Researcher: The target is a PemK/MazF family toxin from Clostridium botulinum: MADIKDIYIVRIYYEDKIEKAKNRPIIIINKNVTDKETSYTISEITSAKPKDPPRHFDKFKEPIVKWKEAGLDKMSFVKVNKLYKIPSNKLYKKIGVMTDEDFDKVINRIVKQHF

The starting binder is a nanobody: QVQLQESGGGLVQAGGSLRLSCAASGSSFFILGSGWYRQAPGKEREFVAGITWTDRTNYADSVKGRFTISRDNAKNTVYLQMNSLKPEDTAVYYCAVLAIILGASLGDELPPETYWGQGTQVTVSS

Modelled complex:
């Protein structure tokens, strides 16, 4: 059972490499419940810091300032340039909850890119 | 697709008030943020006020303290309360909504897109 601001690990199985899985931390931005299914709007989390000098896509990395409180084991960033829809059965493990302050910054960063 | 219906514009005396509304409707969607822009004749469209899903607000300096943006999530509606109106506020006001369309296909990227209303005229007489 997942809620907005939860941080989850999703496990991705590559079809051509069925025994390989890739764990990806993600932030839940919205929960969508229909009569057919429950799905989530998410963005990916990365520990890959912006480069110096920054690369083009580094401008889309929003820091999670209170990463320890959120359950992460190192300084991490939300990749705010892409949002995805995933089914509830892709959520593998809850690792924490993002603070309200960091979550507000994530939403604001997404909105500012388009306004 | 998302359709926006603006209302609440009109003619008002300086010092008066108006409340603009913008209701969003359409297929399954999620609103990340909403805002108001305005355009006076011969001028470029300018930002007036914005509000995010987390209720963070932003205002143009020219309207701070006089205008208040708010939203009603249950009605998918954003409001602009305009007080202490001045002739300089005369413009066509446009609602803008940043939304994602919730498709049927899982795993798909959900690109946010900006939707615009048709505009509503606000005229402030001296």
């Amino acid at each position: 059972m997942a809620d907005i601001k939860d941080i989850y690990i999703v496990r991705i199985y590559y079809e051509d490499k069925i025994e390989k899985a890739k764990n990806r931390p993600i932030i839940i931005i919205n929960k969508n419940v229909t009569d057919k299914e429950t799905s989530y709007t998410i963005s990916e989390i990365t520990s890959a810091k912006p480069k110096d000098p920054p690369r083009h896509f580094d401008k889309f990395k929003e820091p999670i300032v209170k990463w320890k409180e959120a359950g992460l084991d190192k300084m991490s960033f939300v990749k705010v340039n892409k949002l995805y829809k995933i089914p509830s059965n892709k959520l593998y493990k809850k690792i924490g909850v993002m603070t309200d302050e960091d979550f507000d910054k994530v939403i604001n960063r997404i909105v500012k890119q388009h306004f | 697709q998302v359709q926006l219906q603006e209302s609440g514009g009109g003619l008002v005396q300086a010092g008066g008030s108006l409340r603009l509304s913008c209701a969003a409707s359409g297929s399954s969607f999620f609103i990340l943020g909403s805002g108001w822009y305005r355009q006076a004749p011969g001028k470029e469209r300018e930002f007036v006020a914005g509000i995010t899903w987390t209720d963070r607000t932003n205002y143009a300096d020219s309207v701070k303290g006089r205008f208040t943006i708010s939203r009603d999530n249950a009605k998918n509606t954003v409001y602009l309360q305009m007080n202490s109106l001045k002739p300089e506020d005369t413009a066509v006001y446009y609602c803008a909504v940043l939304a994602i369309i919730l498709g049927a296909s899982l795993g798909d990227e959900l690109p946010p897109e900006t939707y615009w209303g048709q505009g509503t005229q606000v005229t402030v007489s001296s």

Where does it sit?

Modeller: CDR2 meets the target helix carrying D104, I107 and V111. CDR3 runs along the target strand at L83 to K85 and covers target H114 and F115, while CDR1 touches target N30. Numbering is sequential along each chain, not by an antibody scheme. Every structure and outcome here is a computed prediction, untested in the laboratory.

Researcher: The first trial is G33->P + L98->Q + L106->Y. G33 grazes target V111 and F115, L98 rests on target V111, H114 and F115, and L106 on target E37, K85 and P87. Does this undermine predicted binding?

Modeller: Yes, severely, and no reliable pose emerges. Glutamine may suit that greasy patch poorly, but any of the swaps could be responsible. The start remains the baseline, the best design so far.

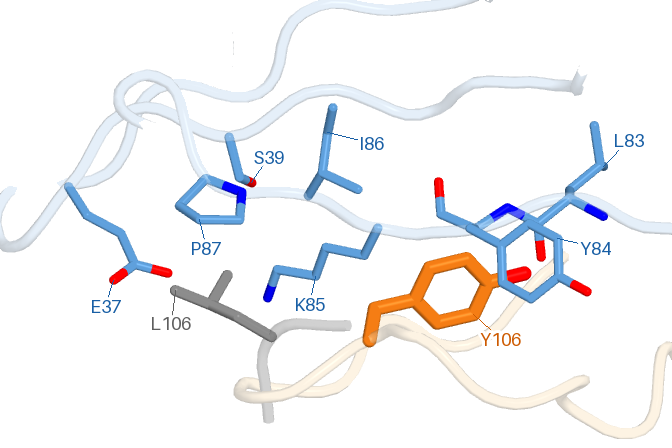
L106->Y on the earlier pose near target E37, K85 and P87, with old side chains gray, new ones orange and target residues blue. In every panel, a dashed line is a polar contact in that particular model; the text goes by what most predictions agree on, which may be fewer bonds.

Researcher: Take I100->V + D108->E + T114->V. I100 touches target T41, D108 pairs backbones with target K85, and T114 touches target F115 and hydrogen-bonds to target H114's backbone. Is predicted binding up, down or flat?

Modeller: Up, so this becomes the baseline. V114 lies against both target rings, framework Y37 reaches target F115, and E108 keeps the backbone pairing. V100 only grazes target L83. Nonpolar cover for those rings may be what helps.

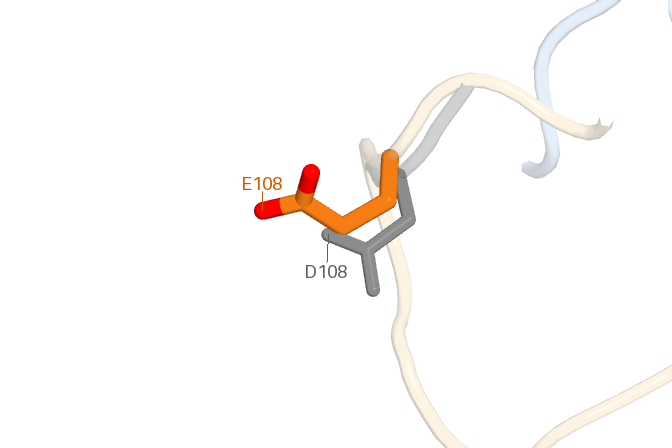
D108->E, with no target residue close enough to draw.

Researcher: G103->R + E108->F + L110->E? G103 and E108 bond to target K85 through their backbones. L110 pairs backbones with target L83 and lies along target L83 to K85. Weaker or stronger in the prediction?

Modeller: Far weaker, without a trustworthy pose. Burying a charge at binder position 110 is one plausible cost.

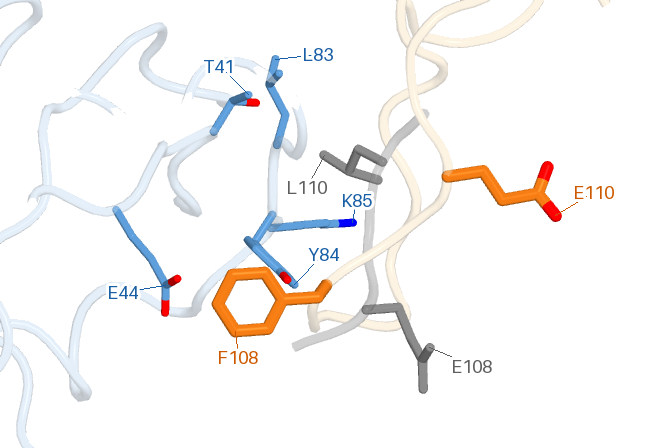
L110->E + E108->F on the earlier pose, near target L83, Y84 and K85.

Researcher: G103->D + S105->G changes that same glycine and a serine that skims target K85. Does the variant lose predicted affinity?

Modeller: No, it gains, and both swaps carry forward. The new residues only skim target K85, but A104's backbone now bonds to it, and L110 regains a contact with target T41. The loop may simply settle better.

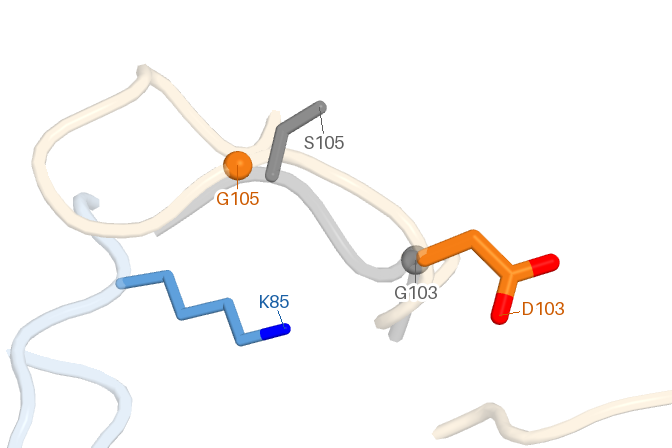
S105->G + G103->D beside target K85.

Researcher: In L98->F + G105->D, the leucine covers target V111, H114 and F115, and the glycine is just within reach of target K85. Bad news for modelled binding?

Modeller: Yes, very bad, with no dependable pose. The ring could crowd the site, or the loop could need glycine's flexibility.

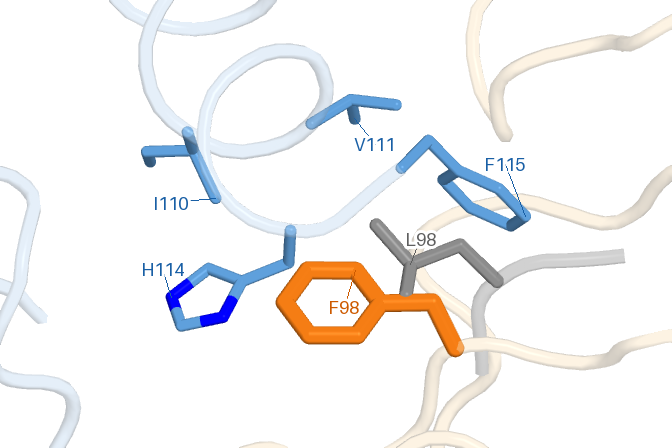
L98->F near target I110, V111, H114 and F115.

Researcher: F30->L + T52->S + R56->K? F30 touches target I29 and N30, and T52 target V111. R56 salt-bridges target D104 and leans on target N108. Does this undercut the baseline's predicted binding?

Modeller: Yes, heavily. L30 touches target N30 and T41, S52 scarcely reaches target I107, and K56 keeps the bridge but leaves target N108. The smaller side chains probably fill the interface less well.

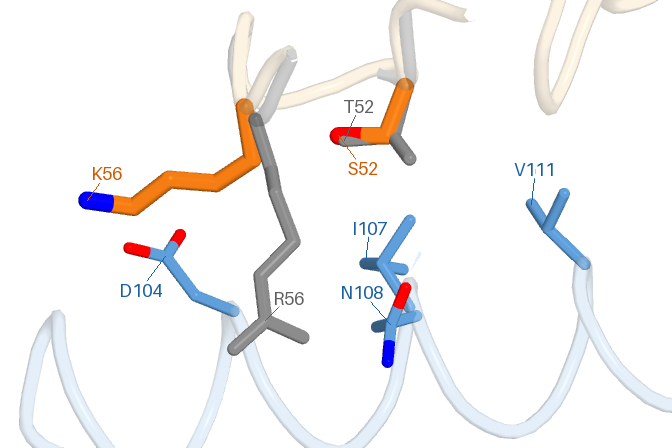
R56->K + T52->S near target D104, I107, N108 and V111.

Researcher: Next is A96->T + L110->G. A96 touches target F115, and L110 spans target T41 and L83 to K85. Which way does predicted binding move?

Modeller: Sharply down. T96 still touches target F115, though Y37 no longer does. G110 keeps the backbone bond but loses the leucine's packing, suggesting that the side chain matters too.

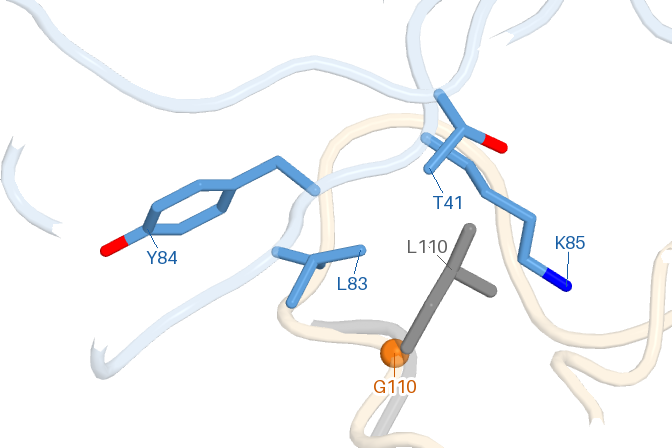
L110->G near target T41, L83, Y84 and K85.

Researcher: L32->P + L106->D? L32 loosely borders target I29, L83, I107, I110 and V111, while L106 rests on target K85 and P87. Is the prediction weaker or stronger?

Modeller: Neither, so the baseline stays. P32 still skims the helix. D106 keeps target P87 but sits near the like charge of target E37. Both positions appear to tolerate some change.

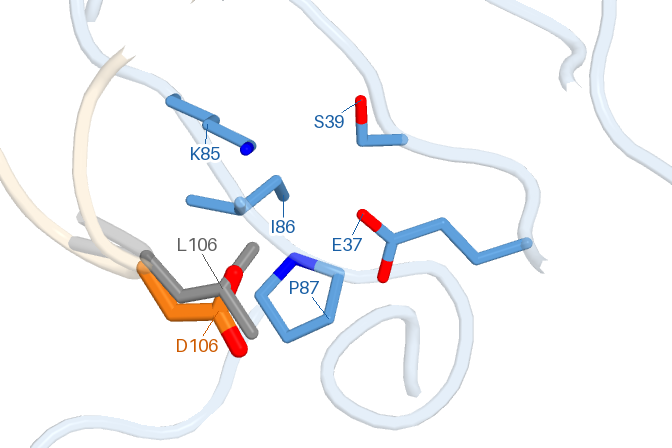
L106->D near target E37, K85 and P87.

Researcher: Consider T52->I + V97->I + V114->P. T52 touches target V111, V97 grazes target F115, and V114 covers target H114 and F115. Is predicted affinity lost?

Modeller: No, it is about preserved, and the baseline is unchanged. I52 adds target I107 and N108, but R56 loses its salt bridge and P114 leaves target H114. I97 still only grazes. Gains and losses may cancel.

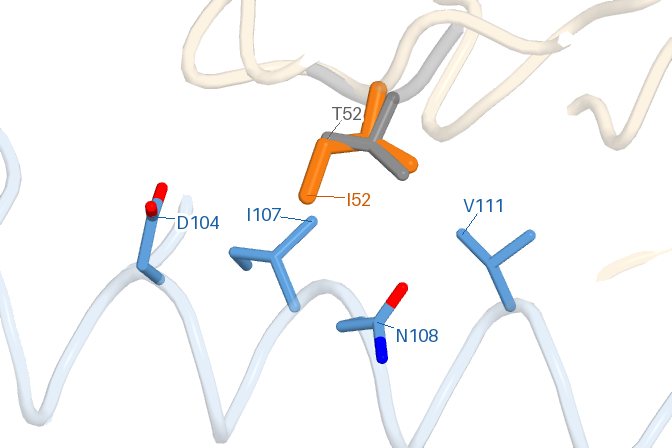
T52->I near target D104, I107, N108 and V111.

Researcher: W53->S + N58->D + E113->Y? W53 lies on target I4 and I107 and hydrogen-bonds to target I29's backbone. The others make no lasting contact. Is that bad news in the model?

Modeller: No, good news, and it is the new baseline. D58 forms a salt bridge with target K112, and F30 picks up target T41. S53 hardly touches target I107, and Y113 has no steady partner. The charge pair may explain the gain, though no variant isolates it.

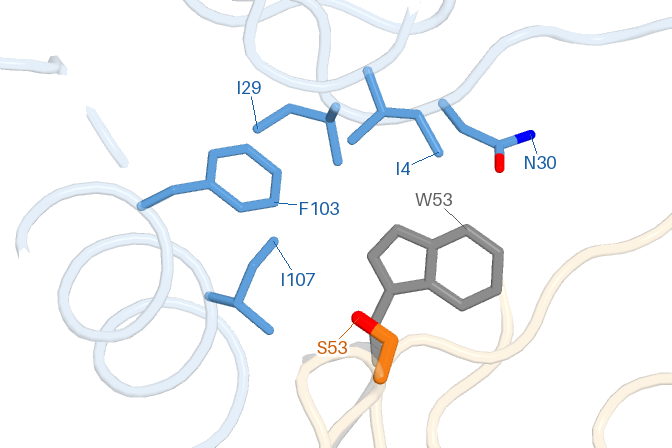
W53->S near target I4, I29 and I107.

Researcher: With F30->Y + L32->G, the phenylalanine sits on target N30 and T41, and the leucine borders the helix. Is predicted binding undermined?

Modeller: Yes, badly, and the pose becomes uncertain. The added hydroxyl may not fit, or glycine may loosen CDR1.

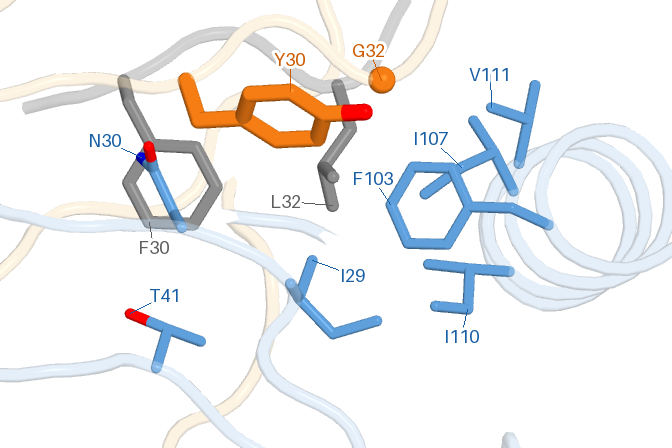
F30->Y + L32->G near target N30, T41, I107 and V111.

Researcher: G33->W + L102->R + E109->V? G33 skims target V111. L102 touches target N32 and bonds to target K85 through its backbone. E109 salt-bridges target K82 and rests on target Y84. Up, down or flat in the prediction?

Modeller: Far down. W33 reaches target V111 and F115, R102 hydrogen-bonds to target N32, and V109 pairs backbones with target L83. But the bridge to target K82 goes, and T54 loses packing against the helix. Tryptophan's bulk may displace CDR2.

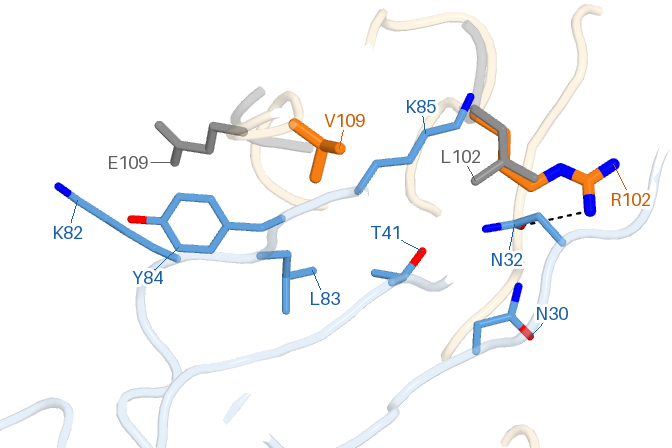
E109->V + L102->R near target N32, K82 and Y84.

Researcher: Now L98->F + L106->Y + G107->Y. The leucines lie on the target's V111, H114 and F115 patch and on its K85 and P87, respectively. G107 pairs backbones with target K85. Is modelled binding weaker or stronger?

Modeller: Weaker. F98 adds target I110, Y106 hydrogen-bonds to target E37, and Y107 covers target I86 and P87. However, Y37 and A96 leave target F115, and E108 loses its backbone pairing. The rings seem to gain contacts at their neighbors' expense.

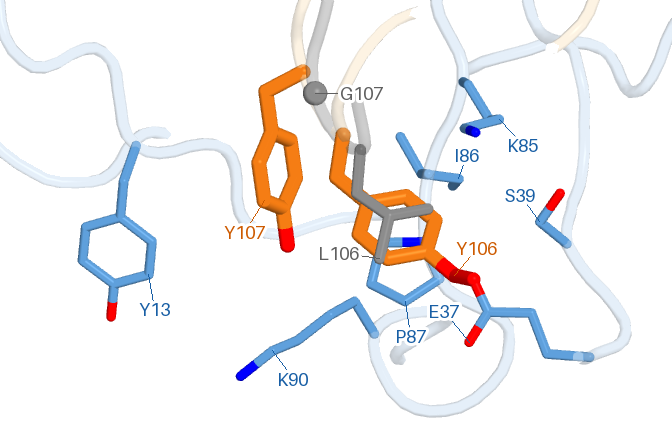
L106->Y + G107->Y near target E37, K85, I86 and P87.

Researcher: S28->Y + F30->D + L32->Y? S28 grazes target T34, F30 covers target N30 and T41, and L32 edges the helix. Does predicted affinity drop?

Modeller: Yes, greatly. Y28 rests on target T34, D30 hydrogen-bonds to target N30, and Y32 meets target I29 and N30, while P112 leaves target L83. A polar bond probably cannot replace the phenyl ring's packing.

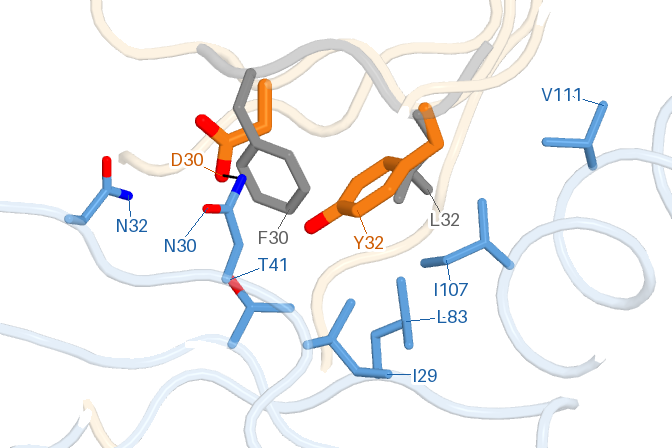
L32->Y + F30->D near target I29, N30 and T41.

Researcher: In L32->I + L98->Q, L32 has only light contacts, and L98 covers target V111, H114 and F115. Bad news for predicted binding?

Modeller: Yes, very. I32 sits more firmly on target I107, I110 and V111, but Q98 loses target H114. A polar amide on this hydrophobic patch is the likelier cost, as both trials containing it fare poorly.

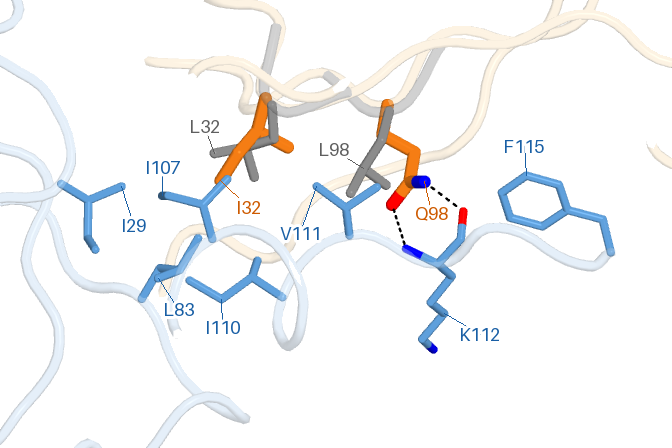
L98->Q + L32->I near target I107, I110, V111 and F115.

Researcher: L110->F + P112->G? L110 lies on target T41 and the strand, and P112 on target L83 and H114. Does this erode modelled binding?

Modeller: Yes. F110 turns to target L83, I110 and H114 and loses its backbone pairing, while G112 has no steady contact. A104 and G107 also lose their bonds to target K85, so CDR3 appears to peel away from the strand.

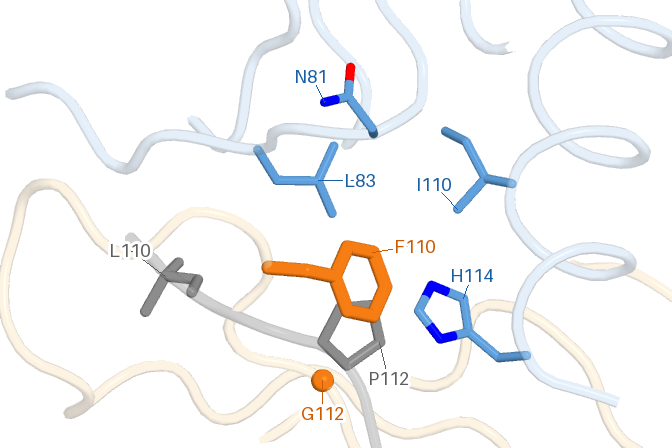
L110->F + P112->G near target L83, I110 and H114, with the old binder laid onto the new pose.

Researcher: For F30->M + L102->M, F30 touches target N30 and T41, and L102 target N32 and K85. Does predicted binding rise, fall or hold?

Modeller: It falls steeply. The methionines keep the same partners, so the contacts do not explain it.

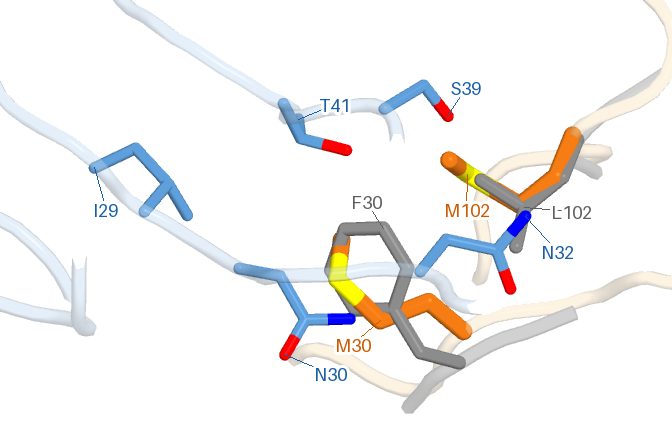
L102->M + F30->M near target N30, N32 and T41.

Researcher: L32->R + T54->G + E109->V? L32 borders the helix, T54 rests on target F103, D104 and I107 and hydrogen-bonds to that aspartate, and E109 bridges to target K82. Weaker or stronger, as modelled?

Modeller: Much weaker, with no credible pose. Placing a charge by a greasy surface and removing polar anchors could each hurt.

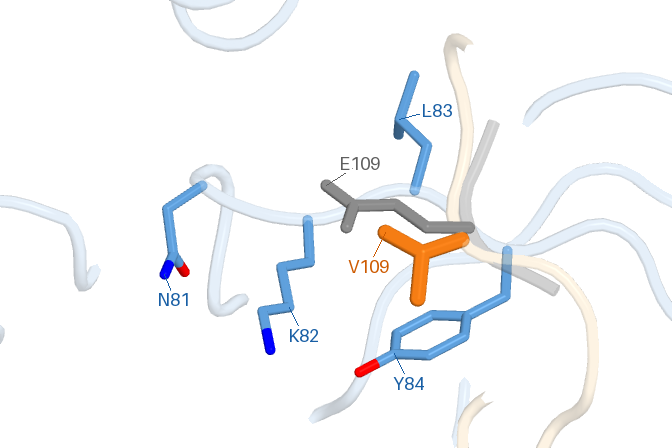
E109->V near target K82, L83 and Y84.

Researcher: Which design is best overall?

Modeller: The one carrying W53->S + N58->D + I100->V + G103->D + S105->G + D108->E + E113->Y + T114->V. Its predicted binding is far better than the start's, and its modelled interface is confident: QVQLQESGGGLVQAGGSLRLSCAASGSSFFILGSGWYRQAPGKEREFVAGITSTDRTDYADSVKGRFTISRDNAKNTVYLQMNSLKPEDTAVYYCAVLAVILDAGLGEELPPYVYWGQGTQVTVSS

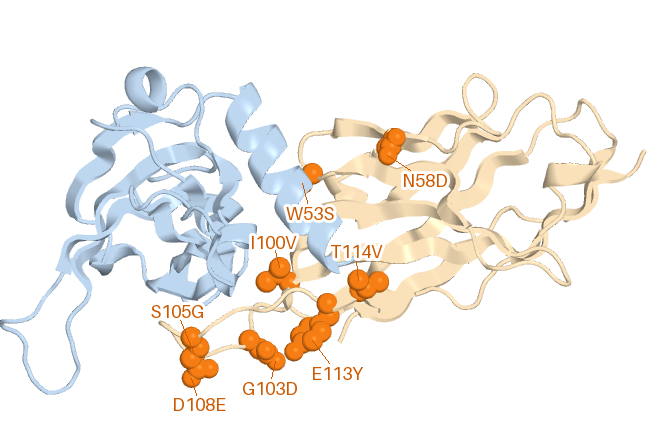
The final complex, with the target pale blue, the binder pale orange and the changed side chains as orange spheres.

Researcher: What does this target want from a binder?

Modeller: Since the swaps come in groups, preferences at single positions are inferences. The predictions favor a CDR3 whose backbone pairs with target L83 and K85, supported by leucine at binder position 110 and proline at 112. They favor moderately sized nonpolar side chains around target H114 and F115, namely A96, L98 and V114, with Y37 alongside.

Polar anchors complete the interface: T54 and R56 at target D104, D58 at target K112, and E109 at target K82. F30 is worth keeping, since every variant replacing it fares far worse, whereas W53 appears dispensable.

The predictions argue against polar or bulkier residues at binder positions 98 and 110, against glycine at 110, and against replacing G33 with proline or tryptophan. Extra contacts seem of little use when they disturb the strand pairing or the cover over target F115.